Student: The target is a peptidase C39-like domain-containing protein from Halobacteria.

Target sequence: MVGDPLVAHPEDHNYDLLHMPDHRQPQDAPECIYYALWMTIQYVANEYPDTNVREQTSALKLDTVAHYIEVGQNGWENVGQEPLTQIASEVGSVDLNLAYRYNGLPQSIDEFTQEGLDELLPSIVWIDRLLLDQGERGKGPLHAAVVCGVGDDQITVKDPLVEGTTTLEIDNLDEAWDPEYNTAIEVKLRDGLEPTRRDEL

Starting nanobody sequence: QLQLVESGGGLVQAGGSLRLSCTASGSTYDMGWFRQGPGKEREFVAVIYARGGRTYYVDSVKGRFTISRDNAKNTLYLQMNSLKSEDTAVYYCAASTRSDGERTEYWGKGTRVTVSS

Computed backbone of the complex, before any changes:
Amino acid sequence: MVGDPLVAHPEDHNYDLLHMPDHRQPQDAPECIYYALWMTIQYVANEYPDTNVREQTSALKLDTVAHYIEVGQNGWENVGQEPLTQIASEVGSVDLNLAYRYNGLPQSIDEFTQEGLDELLPSIVWIDRLLLDQGERGKGPLHAAVVCGVGDDQITVKDPLVEGTTTLEIDNLDEAWDPEYNTAIEVKLRDGLEPTRRDEL
Amino acid sequence: QLQLVESGGGLVQAGGSLRLSCTASGSTYDMGWFRQGPGKEREFVAVIYARGGRTYYVDSVKGRFTISRDNAKNTLYLQMNSLKSEDTAVYYCAASTRSDGERTEYWGKGTRVTVSS
């Protein structure tokens, strides 16, 4: 007698569970956080169209994000909670919460991002691309990417530097997730909103 | 309030091995080990995540230390092999809990490991 039957996934599971807009940043510009935030906000507007009718027409543009966040030469410095709160207040559809650990237990990237995905919301995470791409530990710049799917052993991100999505083994991405602080942005629908998702209309 | 009690520390010669244990008074989420050497700040050593049982280690112990847990006993382990003098430290157990979307961390009082050359 063989062991228990394997748990079948409902349908063939697609690691691209969230349909993120595909906005690709210039290759040599330190703008990954602008594009990650822009794609995230636009995703929410697309998937919850009744939030979109409450916004000013300019609230969903790249310029809205870039107005509040001033990046240094490395593209990841100086992102703080105050600019995120200002963006969230102007957009009106989301809350954006900076998360990181300091001198505490690391958290696994799939576990952290699954909390948002259970609500059909992406997370933004900072990734050490040198470690991920080449296995080299060093002082390479961190890159912001949008987590849009988590499967059994794989995680799917929307990297602003890459066309389309990228699917990676969870262990590889977990190791590269800002190894010192696990820096991320948690995305939630604005408190008090009860918008209707597009596929439920 | 979650309680964490470490044991298994002691004196060992370089190249030797020790196994540390940490028993929690209740259910935990992630668990890990930190250490504080003489005159140094506390540093991360290893973590074992609740989901998937995956582990992560500081570079200086990779290949020598193995973290594991026994959920039935609420007990965390650290197997330390090929010990070096720089591994001398007080080792602290840490654990997280999660309630109503909040993650809380708890710490043990530590167990001393001394590696003699």

Tutor: Every structure and every effect on binding here is a computed prediction, not a measurement.

Student: What does the mutation S96D do in the nanobody?

Tutor: Its predicted effect is negative. Numbering sequentially along each chain, the binder's Ser96 only grazes the target's Leu105. With aspartate there the complex has no reliable modelled arrangement, so contacts cannot explain the loss. The starting design remains our reference for comparison.

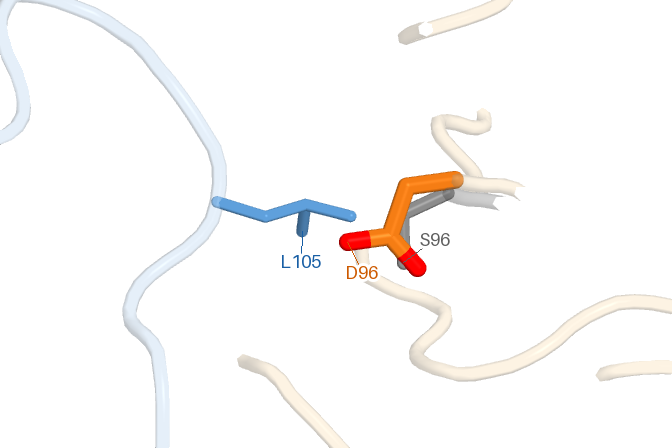
S96D near target Leu105, laid onto the starting pose, with the old side chain gray, the new one orange and the target blue. These views use one predicted model apiece and draw its polar contacts as dashes; a bond that most other predictions lack is treated as absent in the text.

Student: What if S96D comes together with Y29R and R98Y?

Tutor: Predicted binding is much stronger, and this mutant becomes the reference. Binder Tyr29 rested against target Glu111; Arg29 keeps that contact and adds salt bridges to Glu111 and Glu115, a plausible match for this acidic helix. Binder Arg98 hardly reached Glu115, whereas Tyr98 lies against it and hydrogen-bonds to target Asp118. The binder's Asp96 and Tyr56 now meet target Leu105 and Arg101 respectively, though its Arg103 loses a hydrogen bond to the backbone of target Pro106. No single mutation can take the credit.

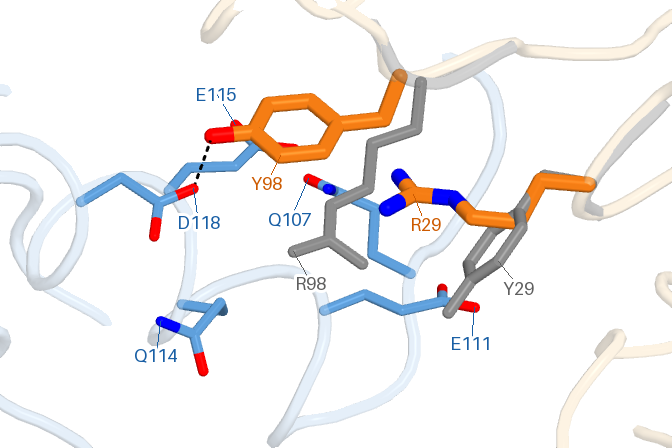
R98Y and Y29R near target Glu111, Glu115 and Asp118, with the old binder laid onto the new pose.

Student: From there, what about A94W, A95V and Y98K?

Tutor: They are predicted to destabilize the complex greatly, leaving no dependable pose. Both binder alanines sat at the edge of target Leu105, where larger groups may not fit. Lysine also removes the ring and hydroxyl that Tyr98 offered to target Glu115 and Asp118.

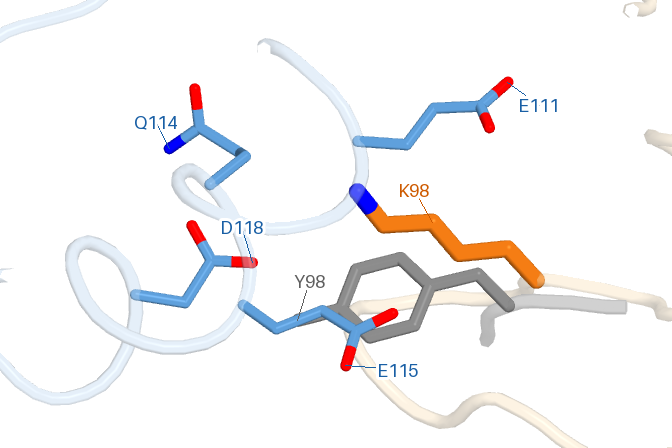
Y98K beside target Glu115 and Asp118, laid onto the reference pose.

Student: And D30N alone?

Tutor: The predicted effect is positive, so Asn30 joins the reference. Binder Asp30 held a negative charge close to target Glu111. The similarly sized but neutral amide hydrogen-bonds to that glutamate and touches target Leu105, probably turning repulsion into attraction. Elsewhere, binder Arg51 gains contact with target Ser108 and Asp110, and binder Arg103 forms a salt bridge with target Glu115.

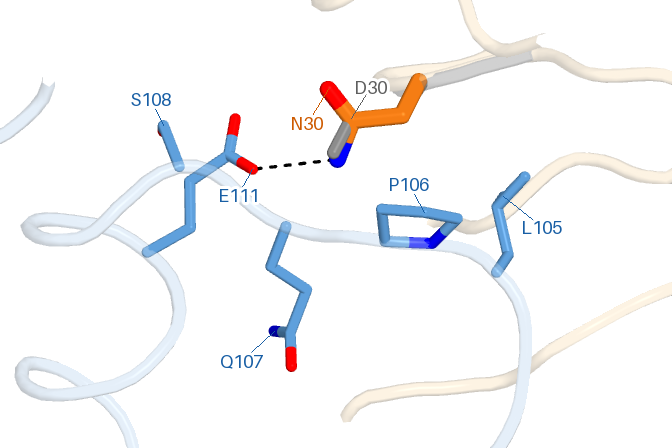
D30N with target Leu105, Pro106 and Glu111.

Student: How does Y49M fare?

Tutor: Predicted binding is weaker. Methionine lies along target Pro106, Gln107 and Ser108 just as tyrosine did. Binder Asn30 even gains a hydrogen bond to the Pro106 backbone, and binder Arg54 a salt bridge to target Glu175. The contacts do not explain the result, although a rigid ring may suit this loop better than a flexible chain.

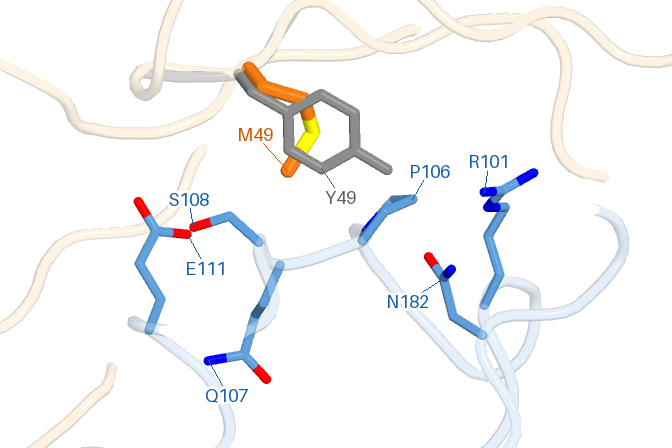
Y49M beside target Pro106, Gln107 and Ser108.

Student: What happens with V47W, Y56F and A94Y?

Tutor: This combination is predicted to be very damaging, and the nanobody's placement becomes uncertain. Binder Tyr56 lay against target Arg101 and Tyr102, hydrogen-bonding to Tyr102 and the Glu180 backbone, and phenylalanine has no hydroxyl for such bonds. Large rings replacing Val47, by target Pro106, and Ala94, by target Leu105, could also crowd the interface.

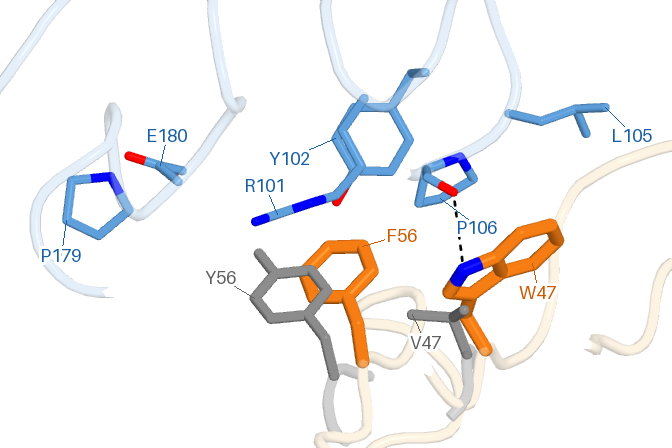
Y56F and V47W with target Arg101, Tyr102, Pro106 and Glu180.

Student: And N30V, Y56W and Y98H?

Tutor: Predicted binding is far weaker, and the nanobody shifts. Val30 touches target Leu105 and Pro106, but its side chain cannot hydrogen-bond to Glu111. Trp56 sits on a different target patch, made of Asp128, Leu131, Gly138 and Pro179, while binder His98 finds no lasting partner. Binder Arg29 also trades target Glu111 for Asp174. The lost hydrogen bonds may have helped fix the orientation.

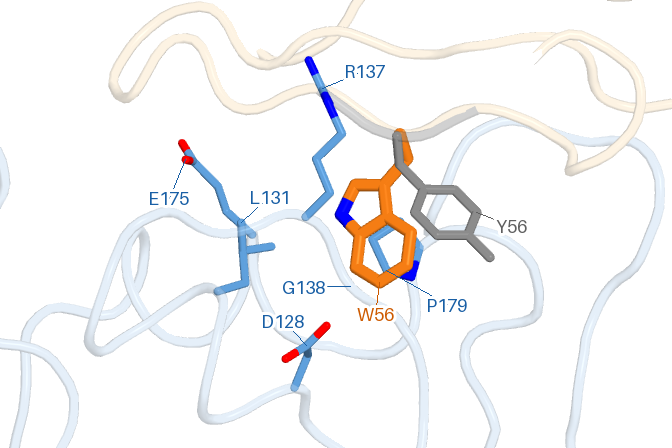
Y56W near target Asp128, Leu131, Gly138 and Pro179, with the old binder laid onto the new pose.

Student: What about R29Y, N30R and R51N?

Tutor: The predicted effect is strongly negative, with no convincing docked arrangement. In the reference, binder Arg51 touches target Ser108, Asp110 and Ile170, forms salt bridges with Asp110 and Asp171, and hydrogen-bonds to the Asp152 backbone. Short, neutral asparagine is unlikely to do all that. The partners of target Glu111 change too, and an arginine at binder position 30 does not make up for the losses.

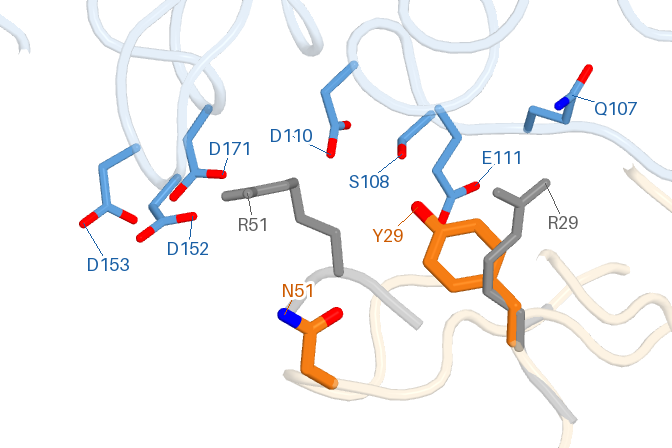
R51N and R29Y near target Asp110, Glu111 and Asp171, laid onto the reference pose.

Student: What does V47L do?

Tutor: It is predicted to destabilize the complex. Leucine keeps valine's contact with target Pro106 and also reaches Leu105, but binder Phe34 loses target Gly104 and binder Phe44 loses Pro106. The longer side chain seems to gain its contact at its neighbors' expense.

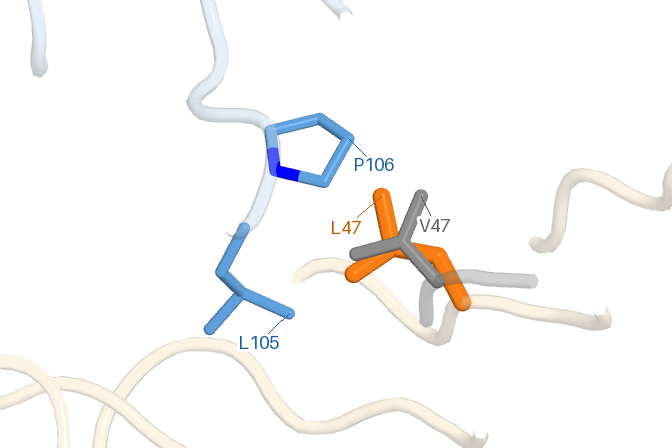
V47L next to target Leu105 and Pro106.

Student: How about N30D, A50S and D96A?

Tutor: Predicted binding is much weaker. Ser50 gains a hydrogen bond to target Glu111, but Asp30 puts a like charge back beside that residue, and Ala96 scarcely reaches target Leu105. Binder Tyr98 also loses its hydrogen bond to target Asp118. Renewed repulsion fits the D30N result, though the other mutations may contribute.

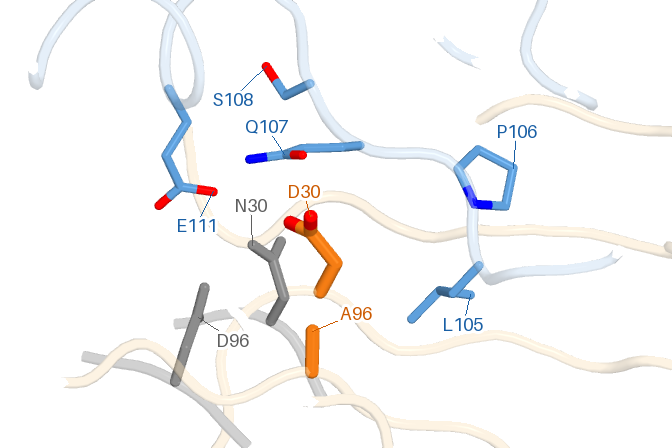
N30D and D96A with target Leu105 and Glu111.

Student: And N30I, R51G and D96E?

Tutor: Together they are predicted to be highly damaging, and no trustworthy pose emerges. Isoleucine lacks the amide that bonded to target Glu111, glycine removes the side chain that paired with target Asp110 and Asp171, and glutamate lengthens the acid beside target Leu105. Their separate costs are unknown.

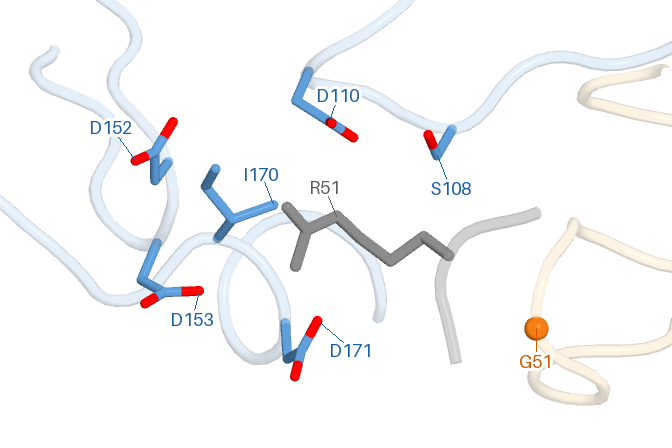
R51G near target Asp110, Asp152 and Asp171, laid onto the reference pose.

Student: What does R29T do by itself?

Tutor: It has a large negative predicted effect. Arg29 formed a salt bridge with target Glu111, whereas threonine makes no consistent contact. The nanobody moves, its Asn30 leaves target Leu105, and its Arg51 loses the salt bridge to target Asp171. That suggests Arg29 helps hold other contacts in place.

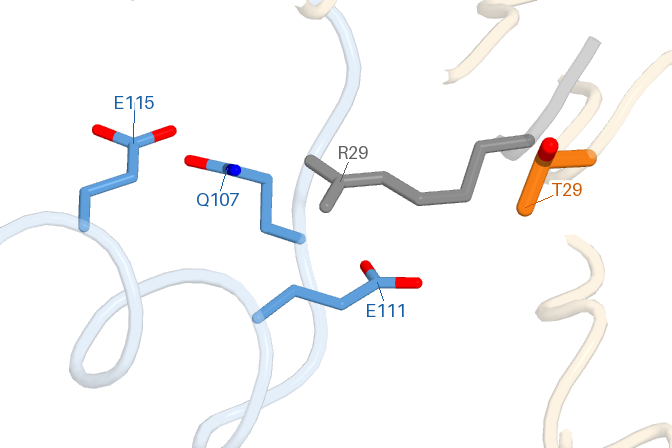
R29T with target Gln107, Glu111 and Glu115.

Student: And R29Y, which restores the starting residue?

Tutor: Predicted binding is again far weaker. Tyrosine only brushes target Glu111, the pose changes, and binder Tyr98 loses its contact with target Glu115 and its hydrogen bond to Asp118. Bulk apparently cannot replace arginine's charge, which supports a role for Y29R in the earlier triple mutant.

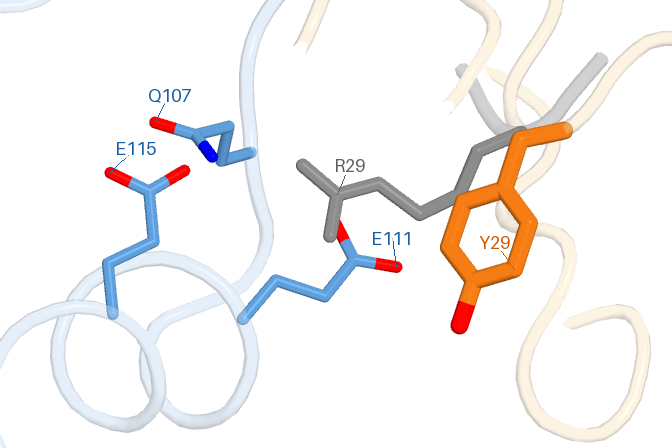
R29Y with target Gln107, Glu111 and Glu115.

Student: What if R29T is combined with R54H and R103G?

Tutor: That is predicted to destabilize the complex severely, leaving the binding mode unresolved. Binder Arg29, Arg54 and Arg103 paired with target Glu111, Asp174 and Glu115 respectively, and Arg103 also touched target Gln107 and bonded to the Leu105 backbone. Losing so much positive charge probably suits this acidic surface poorly, although R29T is costly even alone.

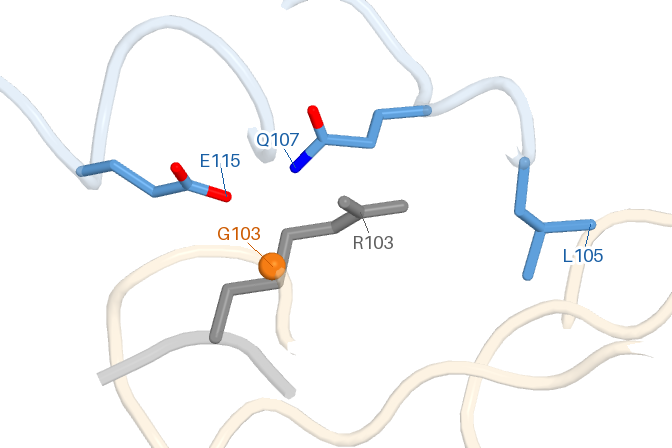
R103G near target Leu105, Gln107 and Glu115, laid onto the reference pose.

Student: How does R29N compare with the reference?

Tutor: Predicted binding is weaker, though the drop is smaller than with threonine or tyrosine. Asparagine replaces the salt bridge to target Glu111 with a hydrogen bond, which may preserve part of arginine's role. Binder Tyr98 meanwhile bonds to target Gln107 instead of Asp118 and comes away from Glu115.

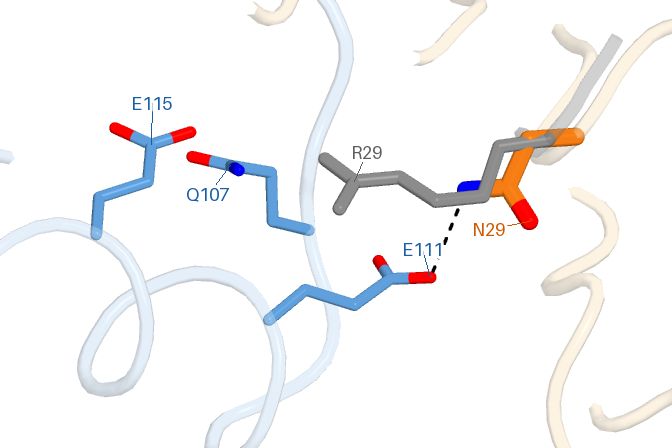
R29N with target Gln107, Glu111 and Glu115.

Student: What comes of G32I, R51I and A94I?

Tutor: The predicted effect is strongly negative, and the mutant has no well-defined position on the target. Isoleucine cannot reproduce the salt bridges from binder Arg51 to target Asp110 and Asp171. Binder Gly32 and Ala94 only skim target Leu105, but that need not mean there is room for branched side chains. Lost charge, crowding or both could be responsible.

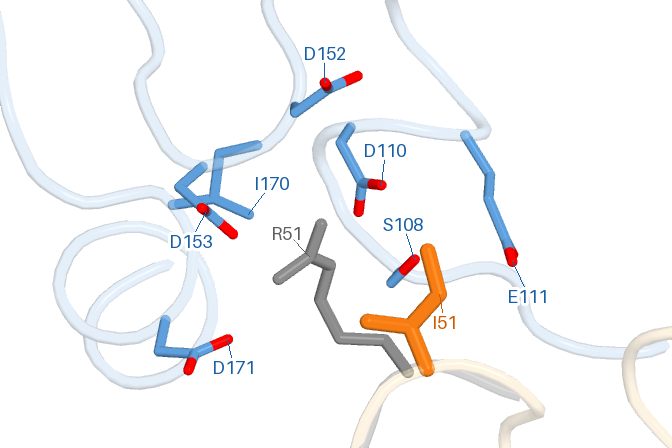
R51I near target Asp110, Asp152 and Asp171, laid onto the reference pose.

Student: And N30A?

Tutor: It is predicted to be very damaging, and the nanobody cannot be placed reliably. Asn30 touched target Leu105 and hydrogen-bonded to Glu111. Alanine is also neutral, so avoiding a negative charge seems insufficient here; the amide itself probably matters.

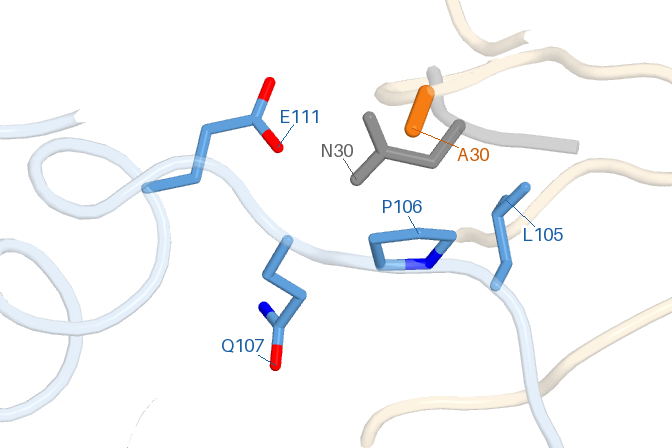
N30A with target Leu105, Pro106 and Glu111.

Student: Which design is best overall?

Tutor: The reference carrying Y29R, D30N, S96D and R98Y. Its predicted binding is much stronger than the starting nanobody's, and its interface is modelled with confidence.

Final nanobody sequence: QLQLVESGGGLVQAGGSLRLSCTASGSTRNMGWFRQGPGKEREFVAVIYARGGRTYYVDSVKGRFTISRDNAKNTLYLQMNSLKSEDTAVYYCAADTYSDGERTEYWGKGTRVTVSS

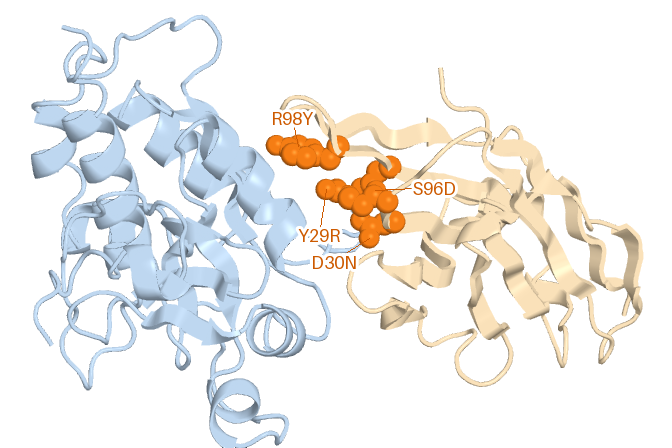
The whole final complex, with the target pale blue, the binder pale orange and the side chains changed by Y29R, D30N, S96D and R98Y as orange spheres.

Student: So what does this target want from a binder?

Tutor: The predictions favor positive charges and hydrogen-bond donors facing its acidic residues. The clearest evidence is at target Glu111, which prefers arginine at binder position 29 and the neutral amide of asparagine at 30. Binder Arg51 pairs with target Asp110 and Asp171, binder Arg54 with target Asp174, and binder Arg103 with target Glu115. The binder's Tyr98 and Tyr56 add hydrogen bonds to target Asp118 and Tyr102 respectively. These five positions change only in combinations, so their individual importance is less certain.

Against the target loop from Gly104 to Ser108, the favored surface is largely aromatic and hydrophobic: binder Phe34, Phe44, a compact Val47 and the ring of Tyr49. Binder Asp96 also touches this loop, but its own benefit is unproven, since S96D alone weakens predicted binding.

The predictions argue against an acid or a nonpolar side chain at binder position 30, against removing the interface arginines, and against enlarging Val47. Added bulk at binder positions 32, 94 and 95 looks unfavorable too, though that evidence comes only from combined mutations.